# Designing a minibinder against NhaP2

The target is NhaP2, a K(+)/H(+) antiporter from Pseudomonas; this sequence may represent a single domain.

Target sequence: MFSQAPQRGLDLRFFGDFVLEGDAQLGAVSALYGLKLEGIDPDMPLSRFITQKVGGAPVVGDQVEWNNTIWTVAVMDGNKIGKVGVRFPEGSRPGPGLFL

Starting binder, 81 residues: SEALREYYRRRAEELARELIEIYRRNGYQPSAARFILELFRDMPYERIVEVLEEIIRLIRENIQSREAVNEAGELAVRAAQ

In silico complex, binder last:
Amino acid sequence: MFSQAPQRGLDLRFFGDFVLEGDAQLGAVSALYGLKLEGIDPDMPLSRFITQKVGGAPVVGDQVEWNNTIWTVAVMDGNKIGKVGVRFPEGSRPGPGLFL
Amino acid sequence: SEALREYYRRRAEELARELIEIYRRNGYQPSAARFILELFRDMPYERIVEVLEEIIRLIRENIQSREAVNEAGELAVRAAQ
């Protein structure tokens, strides 16, 4: 049981298949979706990783491609990325979800 | 009326182009501005004009301020919900 009731959140039509917290560890995100994490610190927060890929100060709407997947800055939290949308290629499926 | 709707349509297009140009001139990716504009695609033109005028005002007052740009982004996301 993840929530008693749906909360208003970001519209997935714009941000992709899922929205992730910027504080999520890259290793956990990669394991959740079956992505390859080659030579990158698995403990790095998603927010820092996407910021590095943007190559400057991120703003809402910045997009990067990694692991054949589109990552969109959805919400800023101060100067860091608070939420990230992830869109997988058409016809792709992420790996088994981790629940429980 | 039809005339008023057409006025807002033209104004919205003008503001959309302005937002993209503001992003480009100030070192932000124009694609981020276009993403923000995509958030509004289902809004009535009058509402789009209201939101874009506020966004552009926030950015122009403090274009070098990360807070102003972040606030504009938050406003855009909220307006699109």
């Amino acid at each position: 049981m993840f929530s008693q009731a749906p909360q208003r959140g970001l519209d997935l039509r714009f941000f992709g298949d899922f929205v992730l917290e910027g504080d999520a560890q890259l290793g956990a995100v990669s394991a959740l979706y079956g992505l390859k994490l080659e030579g990158i610190d698995p403990d790095m927060p998603l927010s820092r990783f996407i910021t590095q890929k943007v190559g400057g100060a991120p703003v809402v709407g910045d997009q990067v491609e990694w692991n054949n997947t589109i990552w969109t800055v959805a919400v800023m939290d101060g100067n860091k990325i608070g939420k990230v949308g992830v869109r997988f290629p058409e016809g792709s499926r992420p790996g088994p979800g981790l629940f429980l | 009326s039809e005339a008023l709707r057409e006025y807002y349509r033209r104004r919205a297009e003008e503001l959309a182009r302005e937002l993209i140009e503001i992003y480009r001139r100030n070192g932000y990716q124009p694609s981020a501005a276009r993403f923000i504009l995509e958030l509004f695609r289902d809004m009535p033109y009058e509402r789009i004009v209201e939101v874009l005028e506020e966004i552009i005002r926030l950015i122009r007052e403090n274009i070098q301020s990360r807070e102003a740009v972040n606030e504009a982004g938050e406003l855009a996301v909220r307006a699109a919900q």

The site spans the target's Pro6 to Phe15, Val54 to Gln63 and Thr72 to Asn79 regions, mixing loops, helices and strands. All structures are computed, and every effect on binding reflects a calculated interface score rather than a measurement.

Each variant makes substitutions in the parent, the best binder so far. The starting binder has no reliably predicted position on the target.

## Variant 1

Q: What follows from glutamate 38 to isoleucine and glutamine 81 to asparagine?

A: The variant ranks lower. Removing a charge from helix 2 and shortening the final residue leave the binder's placement uncertain, so contacts offer no explanation.

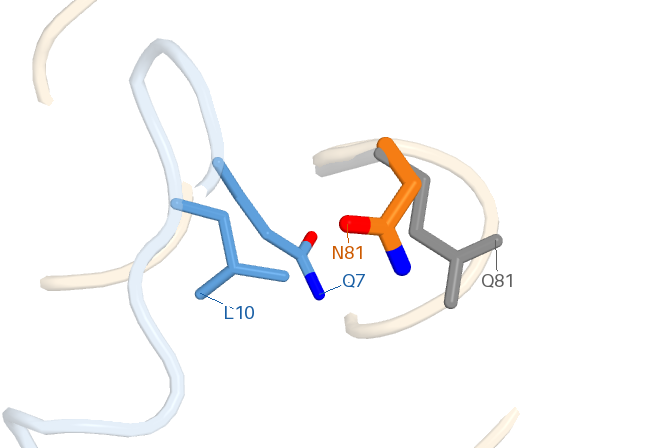
Glutamine 81 to asparagine near target Gln7 and Leu10, with the old binder overlaid on the new pose (old side chain gray, new orange, target blue). Each close-up shows one of several predicted models, with close polar atoms joined by dashes; the text follows the consensus of the predictions, so the two can differ.

## Variant 2

Q: How do phenylalanine 35 to alanine and isoleucine 36 to methionine fare?

A: They bring a predicted loss. Helix 2 gives up an aromatic ring and a branched side chain, and docking remains unresolved.

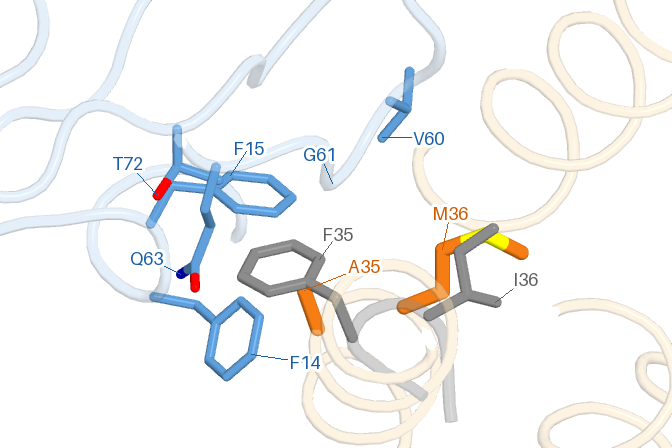
Phenylalanine 35 to alanine and isoleucine 36 to methionine, with target Phe14, Phe15 and Gly61.

## Variant 3

Q: What about phenylalanine 35 to methionine with glutamate 74 to leucine?

A: This variant is inferior by the score. A flexible chain replaces the ring in helix 2 and helix 4 loses a charge, but no dependable pose emerges.

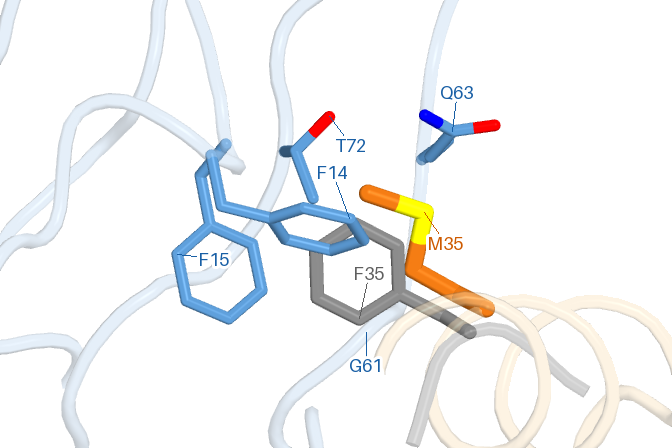
Phenylalanine 35 to methionine, with target Phe14, Phe15 and Thr72.

## Variant 4

Q: And phenylalanine 35 to methionine with aspartate 42 to asparagine?

A: The pair is predicted to be deleterious. Met35 now accompanies a neutralized loop residue, again without a trustworthy interface to interpret.

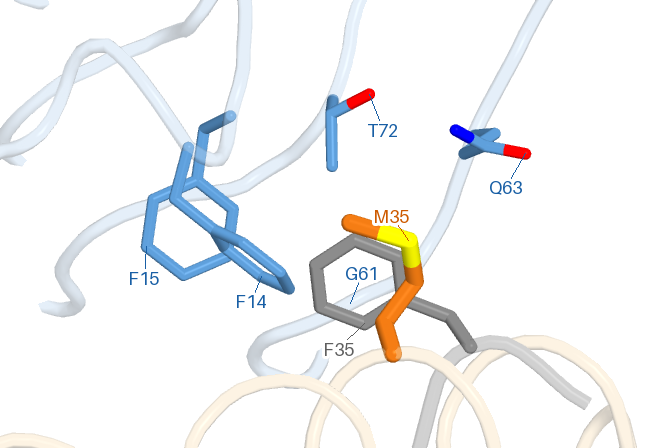
Phenylalanine 35 to methionine beside target Phe15, Gly61 and Gln63.

## Variant 5

Q: What comes of glutamine 29 to asparagine and glycine 73 to arginine?

A: The result ranks below the parent. A loop side chain shortens and helix 4 acquires a long, positive one; placement stays uncertain.

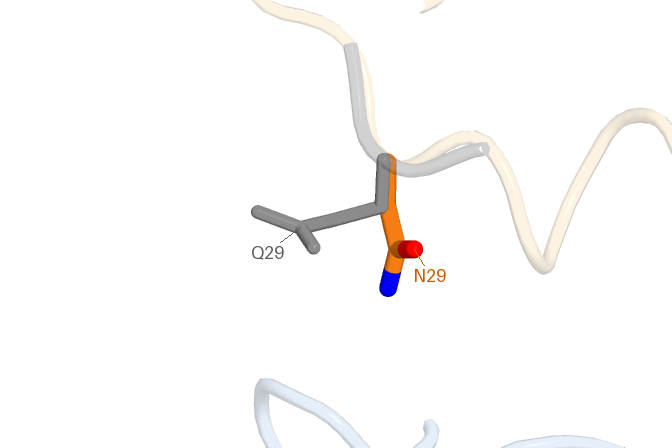
Glutamine 29 to asparagine, with the old binder overlaid on the new pose and no target residue close enough to draw.

## Variant 6

Q: How does the binder respond to leucine 39 to tryptophan and glutamate 74 to methionine?

A: A loss is predicted. Added hydrophobic bulk on helices 2 and 4 does not settle the binder onto the target.

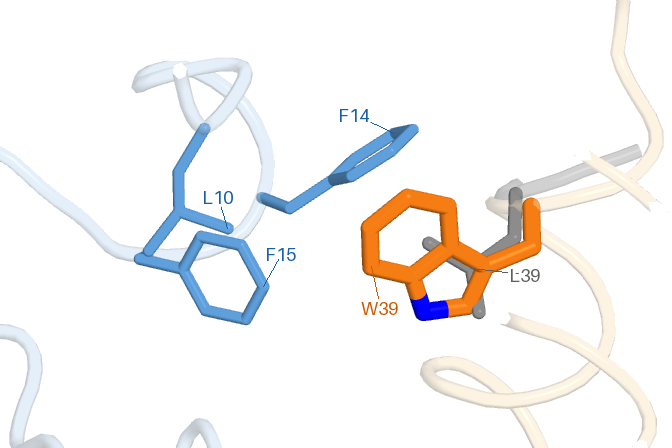
Leucine 39 to tryptophan near target Leu10, Phe14 and Phe15, with the old binder overlaid on the new pose.

## Variant 7

Q: What is the effect of arginine 25 to glutamate and asparagine 70 to threonine?

A: The variant ranks lower. Helix 1 undergoes a charge reversal and helix 4 loses an amide, with no reliable contacts to say which matters.

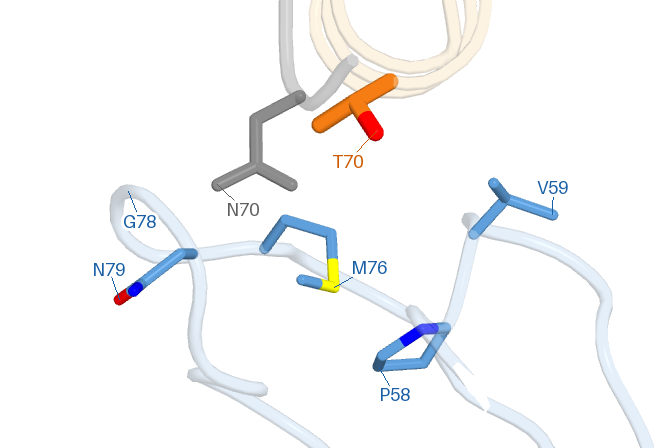
Asparagine 70 to threonine, with target Pro58, Val59 and Met76.

## Variant 8

Q: Where do alanine 32 to leucine and phenylalanine 35 to leucine lead?

A: To a design inferior by the score, still without a credible pose. Every replacement of Phe35 so far accompanies a loss, although none is tested alone.

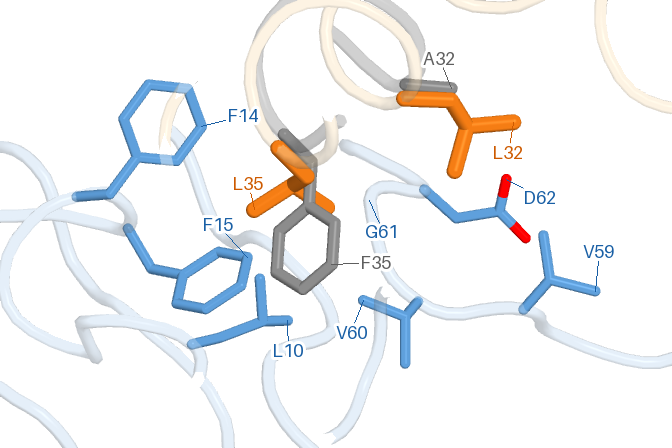
Alanine 32 and phenylalanine 35 to leucine near target Phe15, Gly61 and Asp62, with the old binder overlaid on the new pose.

## Variant 9

Q: How do glycine 73 to alanine and glutamate 74 to isoleucine fare?

A: They give a large predicted gain, and this variant becomes the parent. A confident pose appears, with helix 4 setting Ala73 against target Val60 and Ile74 against target Leu10.

Alanine favors a helix more than glycine does, and isoleucine suits a nonpolar neighbor better than glutamate, so both may contribute. Leucine and methionine at 74 bring no gain in variants 3 and 6, suggesting that shape or the accompanying substitutions matter too.

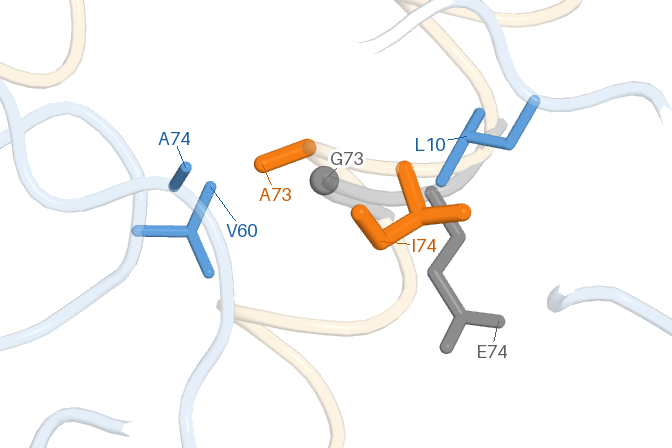
Glycine 73 to alanine and glutamate 74 to isoleucine near target Leu10 and Val60, with the old binder overlaid on the new pose.

## Variant 10

Q: What follows from asparagine 70 to tryptophan and glutamine 81 to alanine?

A: The variant ranks far lower, and its pose becomes unreliable. In the parent, Asn70 lies against target Val59 and Val60 and hydrogen-bonds to the Val60 backbone. Gln81 bonds to the backbone of target Gly9 and Asp11 while touching Asp11 and Phe14. Losing these polar anchors is a plausible cause, though their shares are unknown.

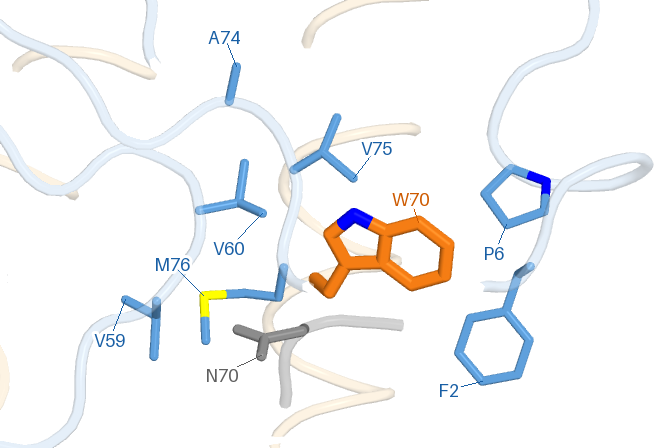
Asparagine 70 to tryptophan, with target Val59, Val60 and Met76.

## Variant 11

Q: What about tyrosine 28 to phenylalanine with valine 77 to glycine?

A: The pair is predicted to be strongly deleterious. The parent's loop residue Tyr28 rests on target Val59, and its Val77 nestles among target Leu10, Phe14 and Phe15; the variant has no dependable pose. Glycine probably empties that hydrophobic cluster and loosens helix 4, whereas phenylalanine removes only a hydroxyl.

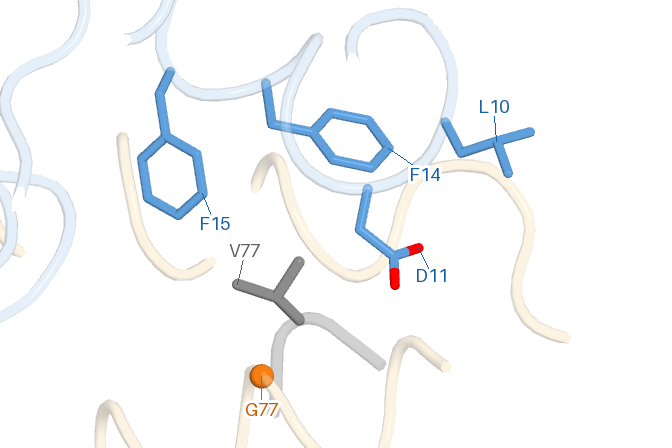
Valine 77 to glycine, with target Leu10, Phe14 and Phe15.

## Variant 12

Q: What comes of glutamate 38 to aspartate and leucine 39 to valine?

A: The variant is superior by the score, and both substitutions carry forward. Position 38 makes no lasting target contact in either form, while Val39 keeps leucine's contact with target Phe14.

Elsewhere, binder Gln29 reaches target Asp62, and binder Ser31 meets target Gln63 and hydrogen-bonds to its backbone, while binder Ala32 leaves target Gly61. The shorter side chains may let helix 2 settle differently against the target strand.

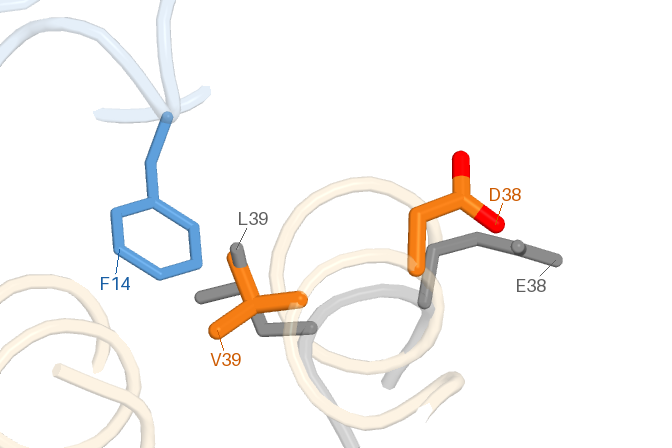
Glutamate 38 to aspartate and leucine 39 to valine, with target Phe14.

## Variant 13

Q: How does the binder respond to valine 69 to phenylalanine and alanine 73 to tryptophan?

A: With a large predicted loss. The parent's Val69 and Ala73 sit against target Val59 and Val60, respectively, and with aromatic replacements the pose is no longer trustworthy. Helix 4 likely lies too close to this target loop to accommodate both rings.

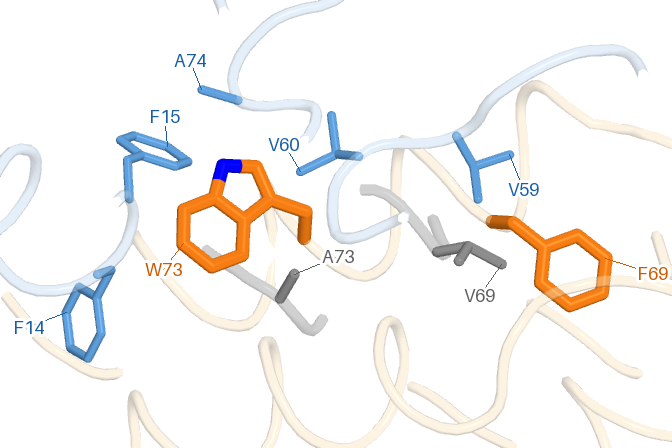
Valine 69 to phenylalanine and alanine 73 to tryptophan, with target Val59 and Val60.

## Variant 14

Q: What is the effect of serine 31 to glutamate and glutamine 81 to glycine?

A: The design ranks much lower. Ser31's packing and hydrogen bond with target Gln63 give way to Glu31 grazing target Gly61. Gly81 only brushes target Phe14, without glutamine's bonds to the Gly9 and Asp11 backbone.

Binder Gln29 and Ala32 also leave target Asp62, with Ala32 shifting to Gly61. The missing hydrogen bonds may explain the loss, and Glu31 may also be repelled by target Asp62.

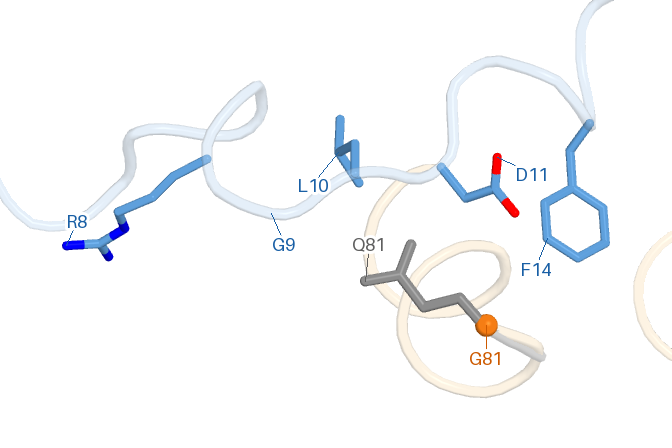
Glutamine 81 to glycine, with target Gly9, Asp11 and Phe14.

## Variant 15

Q: Where do glutamate 54 to isoleucine and isoleucine 74 to glutamate lead?

A: The variant is far inferior by the score. Position 54, in helix 3, has no persistent target contact before or after. Glu74 forms a salt bridge with target Arg8 but gives up isoleucine's packing on target Leu10. An exposed ion pair may be poor compensation for hydrophobic contact, although Ile54 could also contribute indirectly.

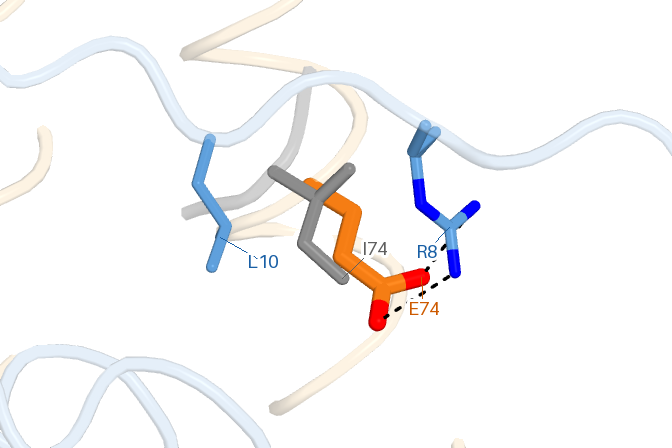
Isoleucine 74 to glutamate, with target Arg8 and Leu10.

## Variant 16

Q: How do tyrosine 28 to methionine and glutamate 54 to valine fare?

A: A large loss is predicted, and the binder's placement turns uncertain. Flexible methionine may cover target Val59 less well than Tyr28's ring does. However, Glu54, despite lacking a steady target contact, is replaced in both this variant and the previous one, so it may support the binder's fold.

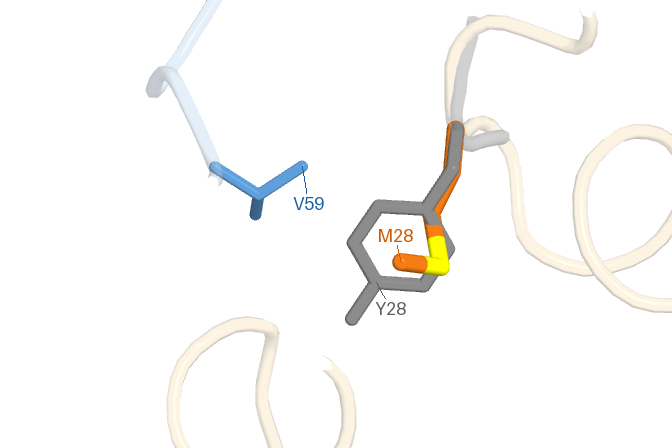
Tyrosine 28 to methionine near target Val59, with the variant overlaid on the earlier design's pose.

## Variant 17

Q: What follows from phenylalanine 40 to leucine and glutamine 64 to glycine?

A: The pair is predicted to be beneficial, making this the new parent. Neither position touches the target consistently, before or after, and binder Gln29 loses its contact with target Asp62. Contacts therefore do not explain the gain; repacking around helix 2 or a more flexible loop at 64 might.

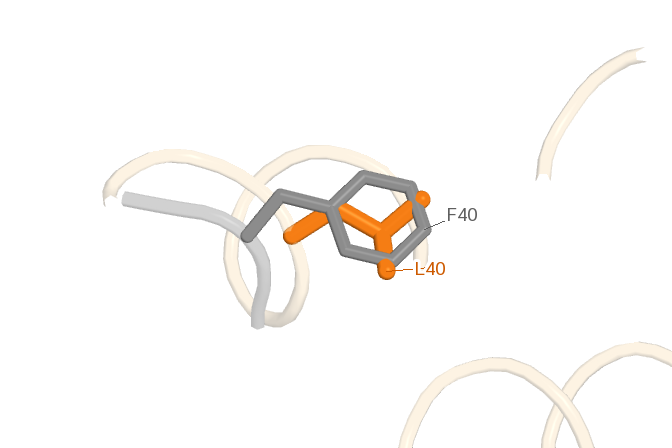
Phenylalanine 40 to leucine, with no target residue close enough to draw.

## Variant 18

Q: What about asparagine 26 to aspartate with tyrosine 28 to phenylalanine?

A: The change is predicted to be roughly neutral, so the parent stays. Position 26, in helix 1, still lacks a steady contact, Phe28 rests on target Val59 as tyrosine does, and binder Glu71 newly touches target Phe2. The hydroxyl appears dispensable, which points to Gly77 as the likelier cause of variant 11's loss.

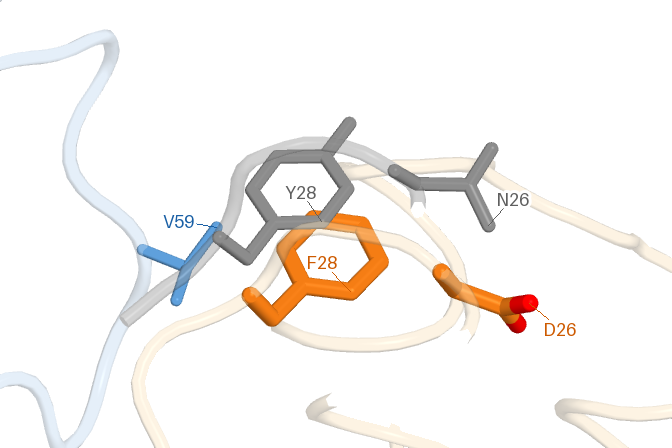
Asparagine 26 to aspartate and tyrosine 28 to phenylalanine, with target Val59.

## The best design

Variant 17 ranks highest, far above the start, and has a confidently predicted interface. It carries Asp38, Val39, Leu40, Gly64, Ala73 and Ile74.

Final sequence: SEALREYYRRRAEELARELIEIYRRNGYQPSAARFILDVLRDMPYERIVEVLEEIIRLIRENIGSREAVNEAAILAVRAAQ

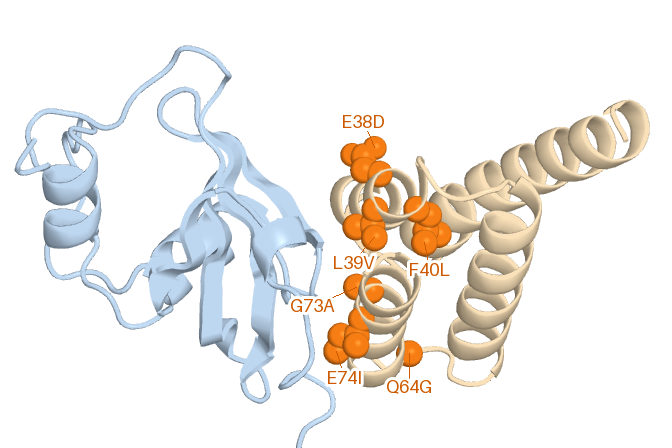
The final complex, with the target pale blue, the binder pale orange and side chains that differ from the start as orange spheres.

## What this target wants

The predictions favor nonpolar cover for the target's Leu10, Phe14 and Phe15. The binder supplies it through Ile74, Val77 and Ala80 on helix 4 and Phe35 and Val39 on helix 2, with Arg78 also leaning on Leu10. Against target Val59 and Val60, they favor compact side chains at binder 69 and 73 and an aromatic ring at 28. The binder's small Ala32 fits beside target Gly61 and Asp62.

Polar residues secure the modelled interface through the target's backbone: Ser31 bonds to Gln63, Asn70 to Val60, Gln81 to Gly9 and Asp11, and Arg66 to Pro58. Arg66 also bonds to target Asn79.

The predictions argue against large rings at binder 69, 70 and 73, glycine at 77, glutamate at 31 or 74, shortening Gln81, and replacing Phe35 or Glu54. Because all substitutions come in pairs, each single-position preference remains an inference.